The starting design is a 63-residue minibinder directed at a ResA family thiol-disulfide oxidoreductase from Streptococcus infantis.

Target sequence: MKKWQASVLVCTSLVCLSACKNQTTNEADSKNRDKQEQVSSQVARKGEAVADFELRGVDGKIYRLSDYKGKKIYLKFWASWCSICLASLPDTDELAKAAGDDYVVLTVVSPGQKGEQAEEAFKKWYQGLDYKNLPVLLDSSGKLLESYGVRSYPTQAFIDKEGKLVKTQPGFMDKETILQTLKSID

Starting binder: DELERRIKRLARESARYVKKNMPGASEMKILHFLFKAYKKEFGEVTQENFELYLKYFRKFMNQ

Predicted complex (target, then binder):
């Protein structure tokens, strides 16, 4: 009359076996390969073609570097915690408004990178700002930061009509100097 | 140093101006005003010196 309760424990053991099967995952190895490929990205160098990119903007549009072939590009890396970046956004928006067919202004934030808010929080915060001419590209992977060697904000990058990197410039650059730099390309 | 003294002086003057002339202005509008005021006074703007200016400005806004 002792230990007949083992039959009841066997029935409950079947439920535990079902839970244990859900813990078998062999997919972790494929994730490691994807991260290894991502680490092999190279920093763009002066005079070299920059790698193409495709990023969603805060406006929901898709921005591809290759769509701007034939135009000079001013690319501004910034962050929501960067006071001089925020203070100069109206000037950057005016640059974008005045661009016509001569150049393109693109700006990049990297949500979840370098102290920036996660993407959904950043987009919600940015809705309170109203810069009508300013593309804001979402580099949530941080791949553009790595590709352009961005270590501080703001950082400027200038790309010629052929898609070659002309210059990167860490630190603030005023509107007049940006325009003069764009004019000097070509 | 002398640059820091000039930054502090501009920050005090900016705080007086904002209190008098920009009541209810958004933080972003005030920030852009401060940027233009700094640039007018010093010509060039660095992140380090602009942050120092903002530090003094916030101090004087709370006085």

The binder lies mainly against the target's helical stretch from S83 to D91 and the loops nearby. From its second helix, M28 rests on target L86 and L129, L31 on L86 and A87, and F35 on A87, S88 and F172. On the same helix, H32 lies against P90 and hydrogen-bonds to the backbone of A87, while K39 forms a salt bridge with E176. The binder's loop residue V45 meets I84 and F172. In its third helix, Q47 touches I84, F50 covers S83, I84 and A87, and E51 hydrogen-bonds to S83.

All structures and outcomes here are computer predictions, not measurements. Each variant carries mutations in the binder and is compared with the parent, the best design up to that point.

## Positions 50 and 54

What does F50->L + L54->I do in the third helix? The pair is expected to reduce affinity. Leucine at 50 keeps the contact with target I84 but misses S83 and A87, while position 54 only grazes S83 with either side chain. Losing the ring's broad coverage is a plausible cause, though the two mutations are not separated.

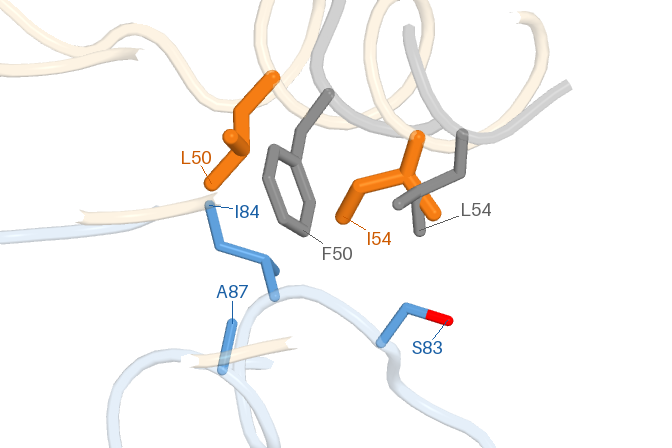
F50->L + L54->I beside target S83, I84 and A87, with old side chains in gray, new ones in orange and target residues in blue. In every panel, a dashed line is a polar contact in that particular model; the discussion ignores those that don't recur across predictions.

## Glutamine at 51

How does the starting design respond to E51->Q? The variant is expected to be a weaker binder. The hydrogen bond to target S83 disappears and the pose shifts, leaving Q51 bonded to the backbone of T12 and lying against C16 and L17. Glutamine is about the size of glutamate, which suggests that the negative charge helps hold the original arrangement.

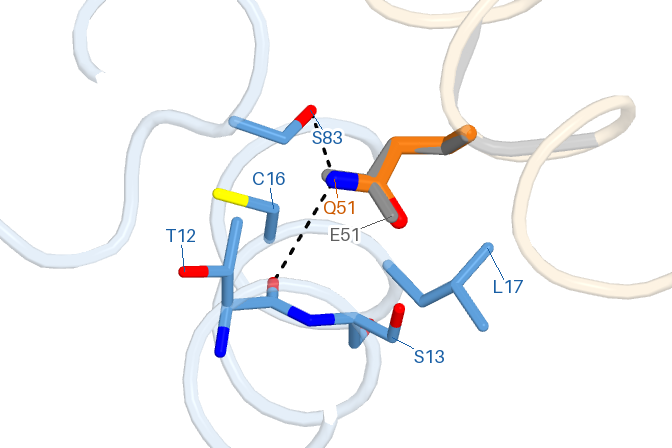
E51->Q with target T12, C16, L17 and S83, the old binder laid onto the new pose.

## Glutamine at 31

What comes of L31->Q, in the second helix? The calculation strongly disfavors it. Leucine lies across target L86 and A87, whereas glutamine retains only A87. These target side chains are nonpolar, so an amide probably gives up contact with water without finding a good partner in return.

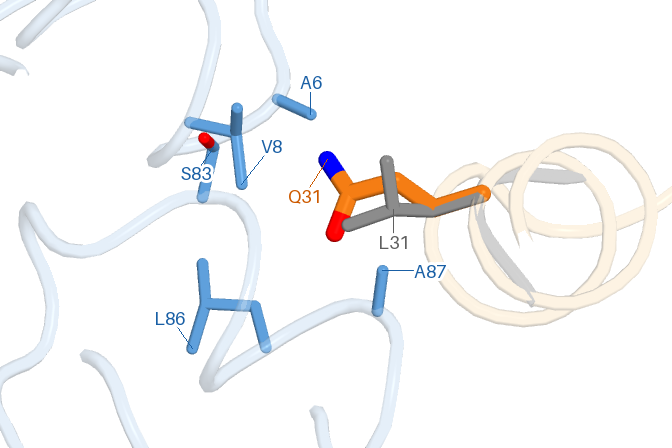
L31->Q near target S83, L86 and A87, the old binder laid onto the new pose.

## Tryptophan at 31

And L31->W at the same position? This is expected to reduce affinity sharply. Tryptophan keeps target L86 and A87 and adds S83. Elsewhere, binder H32 gains a hydrogen bond to D91 and binder K39 reaches D174. These gains do not explain the outcome, but the bulky ring may fit less comfortably than leucine.

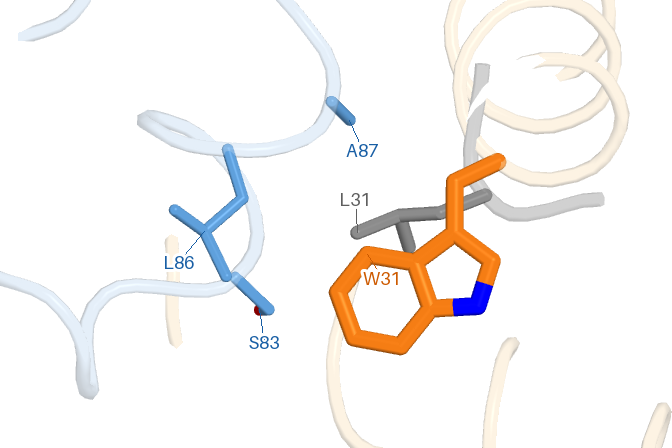
L31->W beside target S83, L86 and A87.

## Alanine at 51

How does E51->A compare with the parent? It is disfavored by the calculation. Alanine's methyl group cannot accept a hydrogen bond and only brushes target S83. Together with the glutamine variant, this suggests that a carboxylate is a useful partner for that serine.

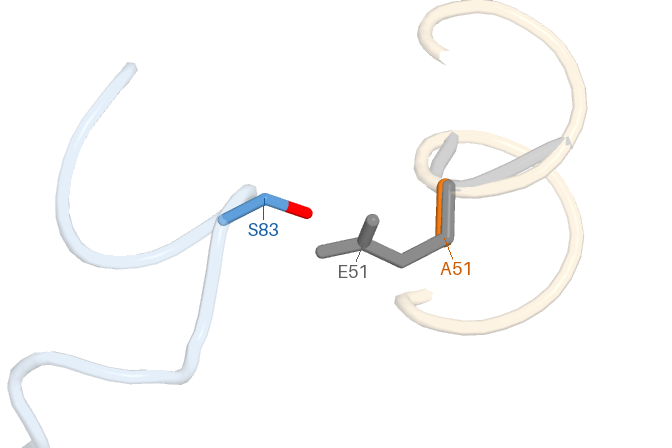
E51->A next to target S83, the old binder laid onto the new pose.

## Valine at 35

What is the effect of F35->V, in the second helix? A much weaker binder is expected. Valine still meets target A87 and F172 but loses S88. New contacts from binder H32 to D91 and binder K39 to F172 do not make up the difference. Valine is short and branches close to the backbone, so it probably underfills the site and suits the helix less well.

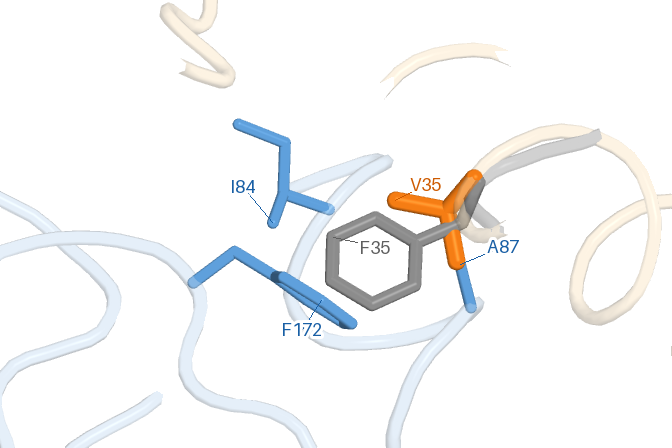
F35->V among target I84, A87 and F172, the old binder laid onto the new pose.

## Glutamine at 32

Where does H32->Q leave the design? It is expected to lower affinity. Glutamine stays against target P90, but its hydrogen bond goes to Y131, whereas histidine's goes to the backbone of A87. The exchange may be a poor one, or the flat histidine ring may simply sit better against proline.

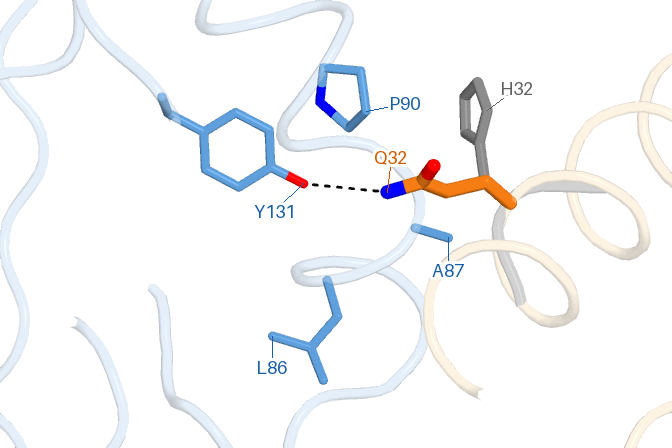
H32->Q with target A87, P90 and Y131, the old binder laid onto the new pose.

## Positions 35 and 51

What happens with F35->L + E51->D? This combination is expected to enhance affinity, and it becomes the parent. Leucine maintains phenylalanine's contacts with target A87, S88 and F172, and aspartate keeps both the negative charge and the hydrogen bond to S83.

Around them, binder H32 gains a hydrogen bond to D91 and binder K39 settles against F172 and D174, while binder L31 loses L86 and binder Q47 draws back from I84. Smaller side chains of similar chemistry may let the helices seat better, but neither mutation can be credited alone.

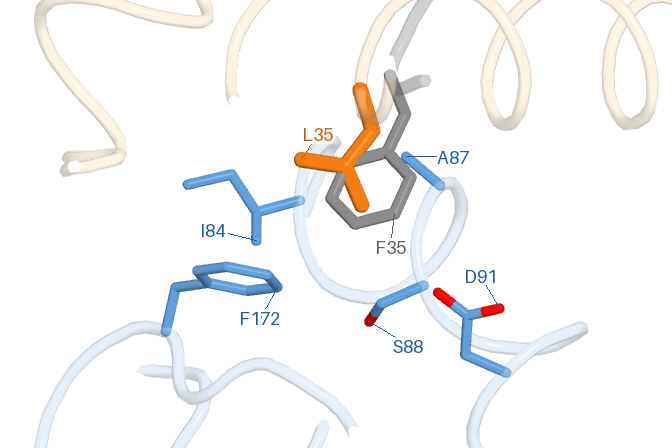
F35->L surrounded by target I84, A87, S88, D91 and F172.

## Positions 32 and 45

How does the new parent take H32->R + V45->I? The calculation disfavors the pair by a wide margin. Arginine remains against target P90 and replaces histidine's hydrogen bond to D91 with salt bridges to D91 and E94. Isoleucine meets I84 and F172, as valine does. The contacts offer no clear reason for the drop, and either mutation could be responsible. Added salt bridges do not guarantee a better prediction.

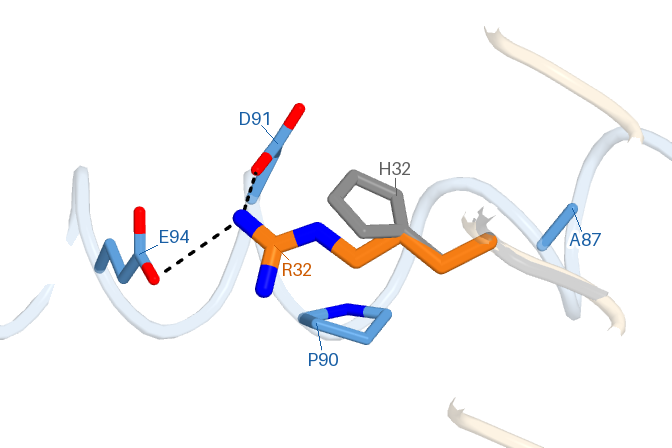
H32->R with target P90, D91 and E94, the old binder laid onto the new pose.

## Positions 47 and 50

What follows from Q47->N + F50->L, both in the third helix? The variant is expected to bind more weakly. Where glutamine only skims the target, asparagine rests on I84 and hydrogen-bonds to the backbones of Y153 and F172. Leucine at 50 again holds I84 without S83 or A87.

The pose shifts, and binder R58 bonds to S83 as binder D51 lets go. Binder K39 also loses F172, and binder V45 loses I84. The new bonds seem not to repay these losses, though the mutations' separate effects are unknown.

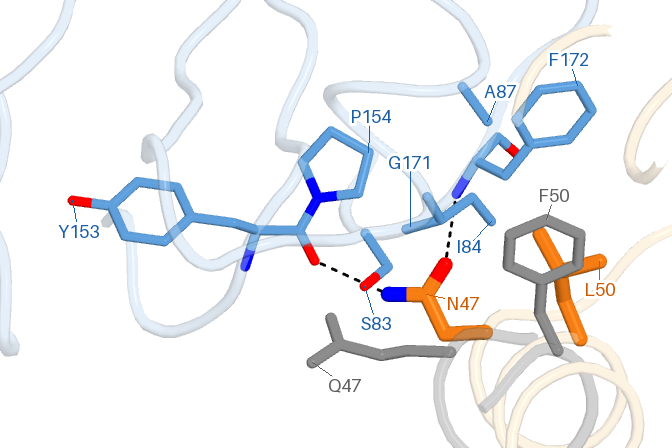
Q47->N + F50->L with target S83, I84, A87, Y153 and F172.

## Position 51 again

What does D51->A do to this parent? It is expected to reduce affinity. The hydrogen bond to target S83 gives way to a marginal contact. Alanine has now fallen behind both glutamate and aspartate, which supports the inference that an acidic side chain is useful here.

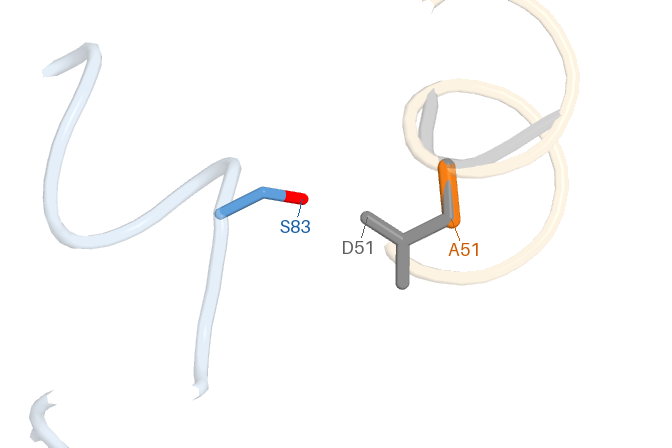
D51->A next to target S83, the old binder laid onto the new pose.

## Tyrosine at 31

How does L31->Y fare? The calculation disfavors it. Both side chains rest on target A87, so the contacts alone do not account for the difference. Glutamine, tryptophan and tyrosine all trail leucine, suggesting a site suited to a medium-sized aliphatic group.

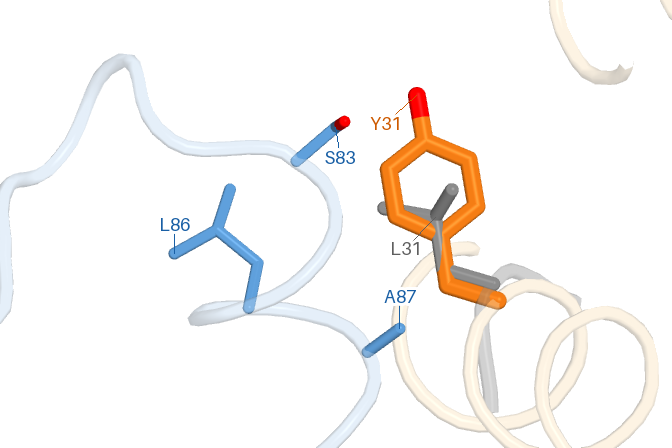
L31->Y beside target S83, L86 and A87.

## Position 35 again

What is the result of L35->V? Affinity is expected to fall steeply. As before, valine touches target A87 and F172 but misses S88. Leucine and phenylalanine both reach that serine, so being hydrophobic seems insufficient here without the length to span the site.

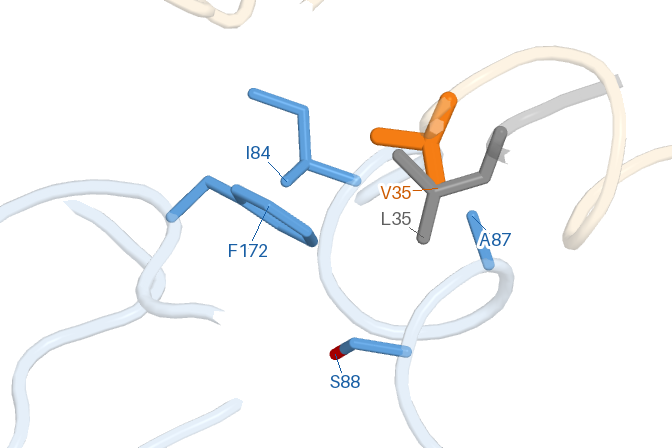
L35->V among target I84, A87, S88 and F172.

## Tyrosine at 50

What does the added hydroxyl of F50->Y change? The variant is expected to be a far weaker binder. The ring keeps target I84 but loses S83 and A87. Binder D51 also loses its hydrogen bond to S83, and binder K39 leaves F172. There may be too little room for the hydroxyl, displacing the ring and disturbing its surroundings.

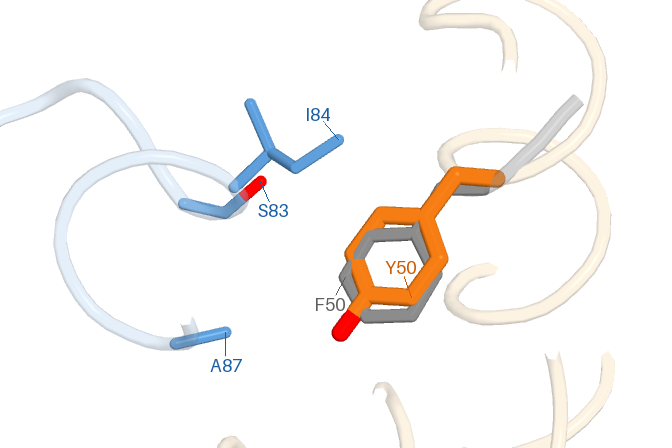
F50->Y near target S83, I84 and A87, the old binder laid onto the new pose.

## Proline at 50

What about F50->P? It is heavily disfavored by the calculation. The binder cannot be placed reliably, so nothing can be said about new contacts. Proline removes the ring that covers target S83, I84 and A87, and because it lacks a backbone NH, it may also distort the third helix.

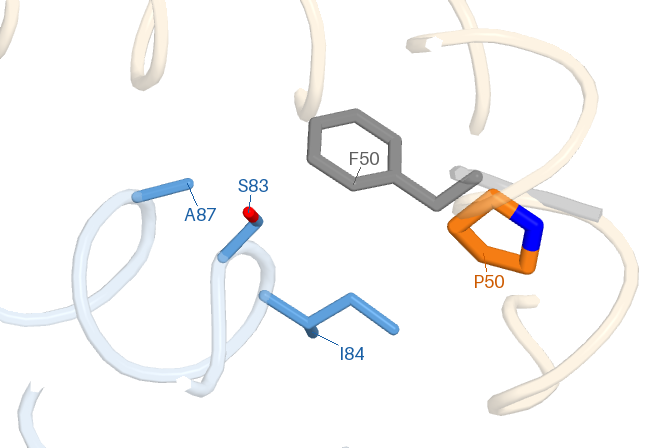
F50->P with target S83, I84 and A87.

## Positions 35 and 50

How does L35->F + F50->V turn out? A large loss of affinity is expected. The restored F35 meets target A87, S88 and F172, just as leucine does, while V50 touches only I84. Binder L31 regains L86, and binder H32 loses its hydrogen bond to D91. Reduced coverage at 50 would fit the other variants there, but the change at 35 may contribute too.

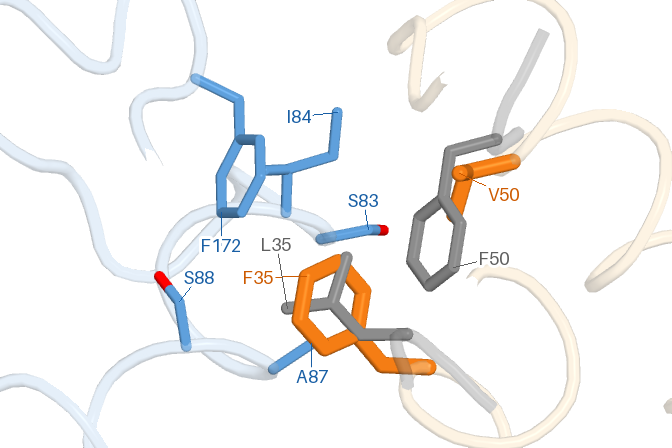
L35->F + F50->V with target S83, I84, A87, S88 and F172.

## Threonine at 47

What does Q47->T bring, early in the third helix? It is favored by the calculation and is carried forward. Glutamine lightly brushes target W81, C82, I84 and Y153, and threonine is similarly loose against I84, P154, G171 and F172. Binder L31 recovers L86, while binder K39 loses F172, V45 loses I84 and F50 loses S83. The contacts do not explain the gain, though a shorter side chain may let the binder settle more comfortably.

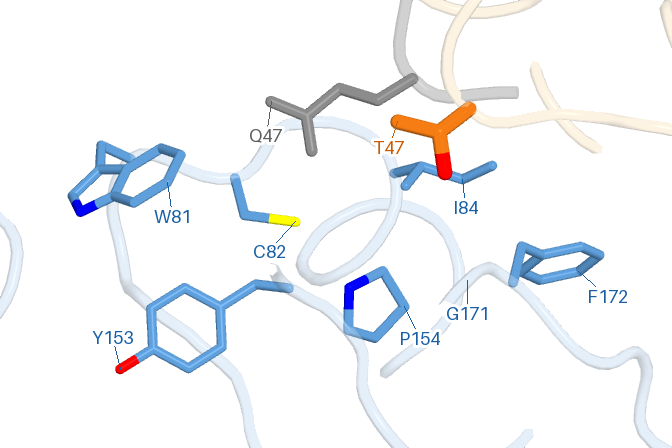
Q47->T among target W81, C82, I84, Y153, P154, G171 and F172.

## The resulting design

The best design overall carries F35->L + Q47->T + E51->D. It is expected to be a much stronger binder than the starting design, and its interface is predicted with confidence.

Final binder: DELERRIKRLARESARYVKKNMPGASEMKILHFLLKAYKKEFGEVTTENFDLYLKYFRKFMNQ

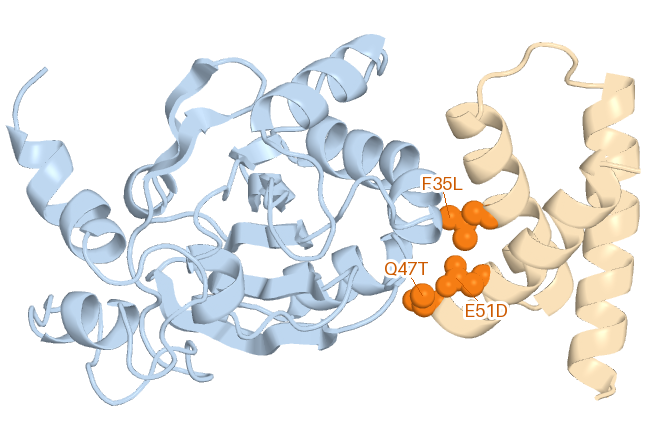
The whole final complex, with the target in pale blue, the binder in pale orange and the side chains that differ from the start as orange spheres.

## What this target wants

The predictions favor a mostly nonpolar binder face centered on target A87. Binder L31 covers L86 and A87, L35 spans A87, S88 and F172, and F50 rests on I84 and A87. Binder M28, never varied, reaches L86, L129 and Y131, while V45 meets F172. Binder H32 lies against P90 and hydrogen-bonds to the backbone of A87.

At binder position 31, the calculation prefers leucine to an amide or a large aromatic. Position 35 appears to need a hydrophobic side chain long enough to reach S88, and position 50 does best with phenylalanine. Histidine is favored at 32, an acidic residue near target S83 at 51, and threonine over glutamine at 47.

The predictions argue against valine at 35, tyrosine or proline at 50, and removing the charge at 51. Smaller aliphatic residues at 50 and arginine at 32 also fare poorly, though only tested alongside other mutations. Throughout, a close fit seems to matter more than extra hydrogen bonds or salt bridges.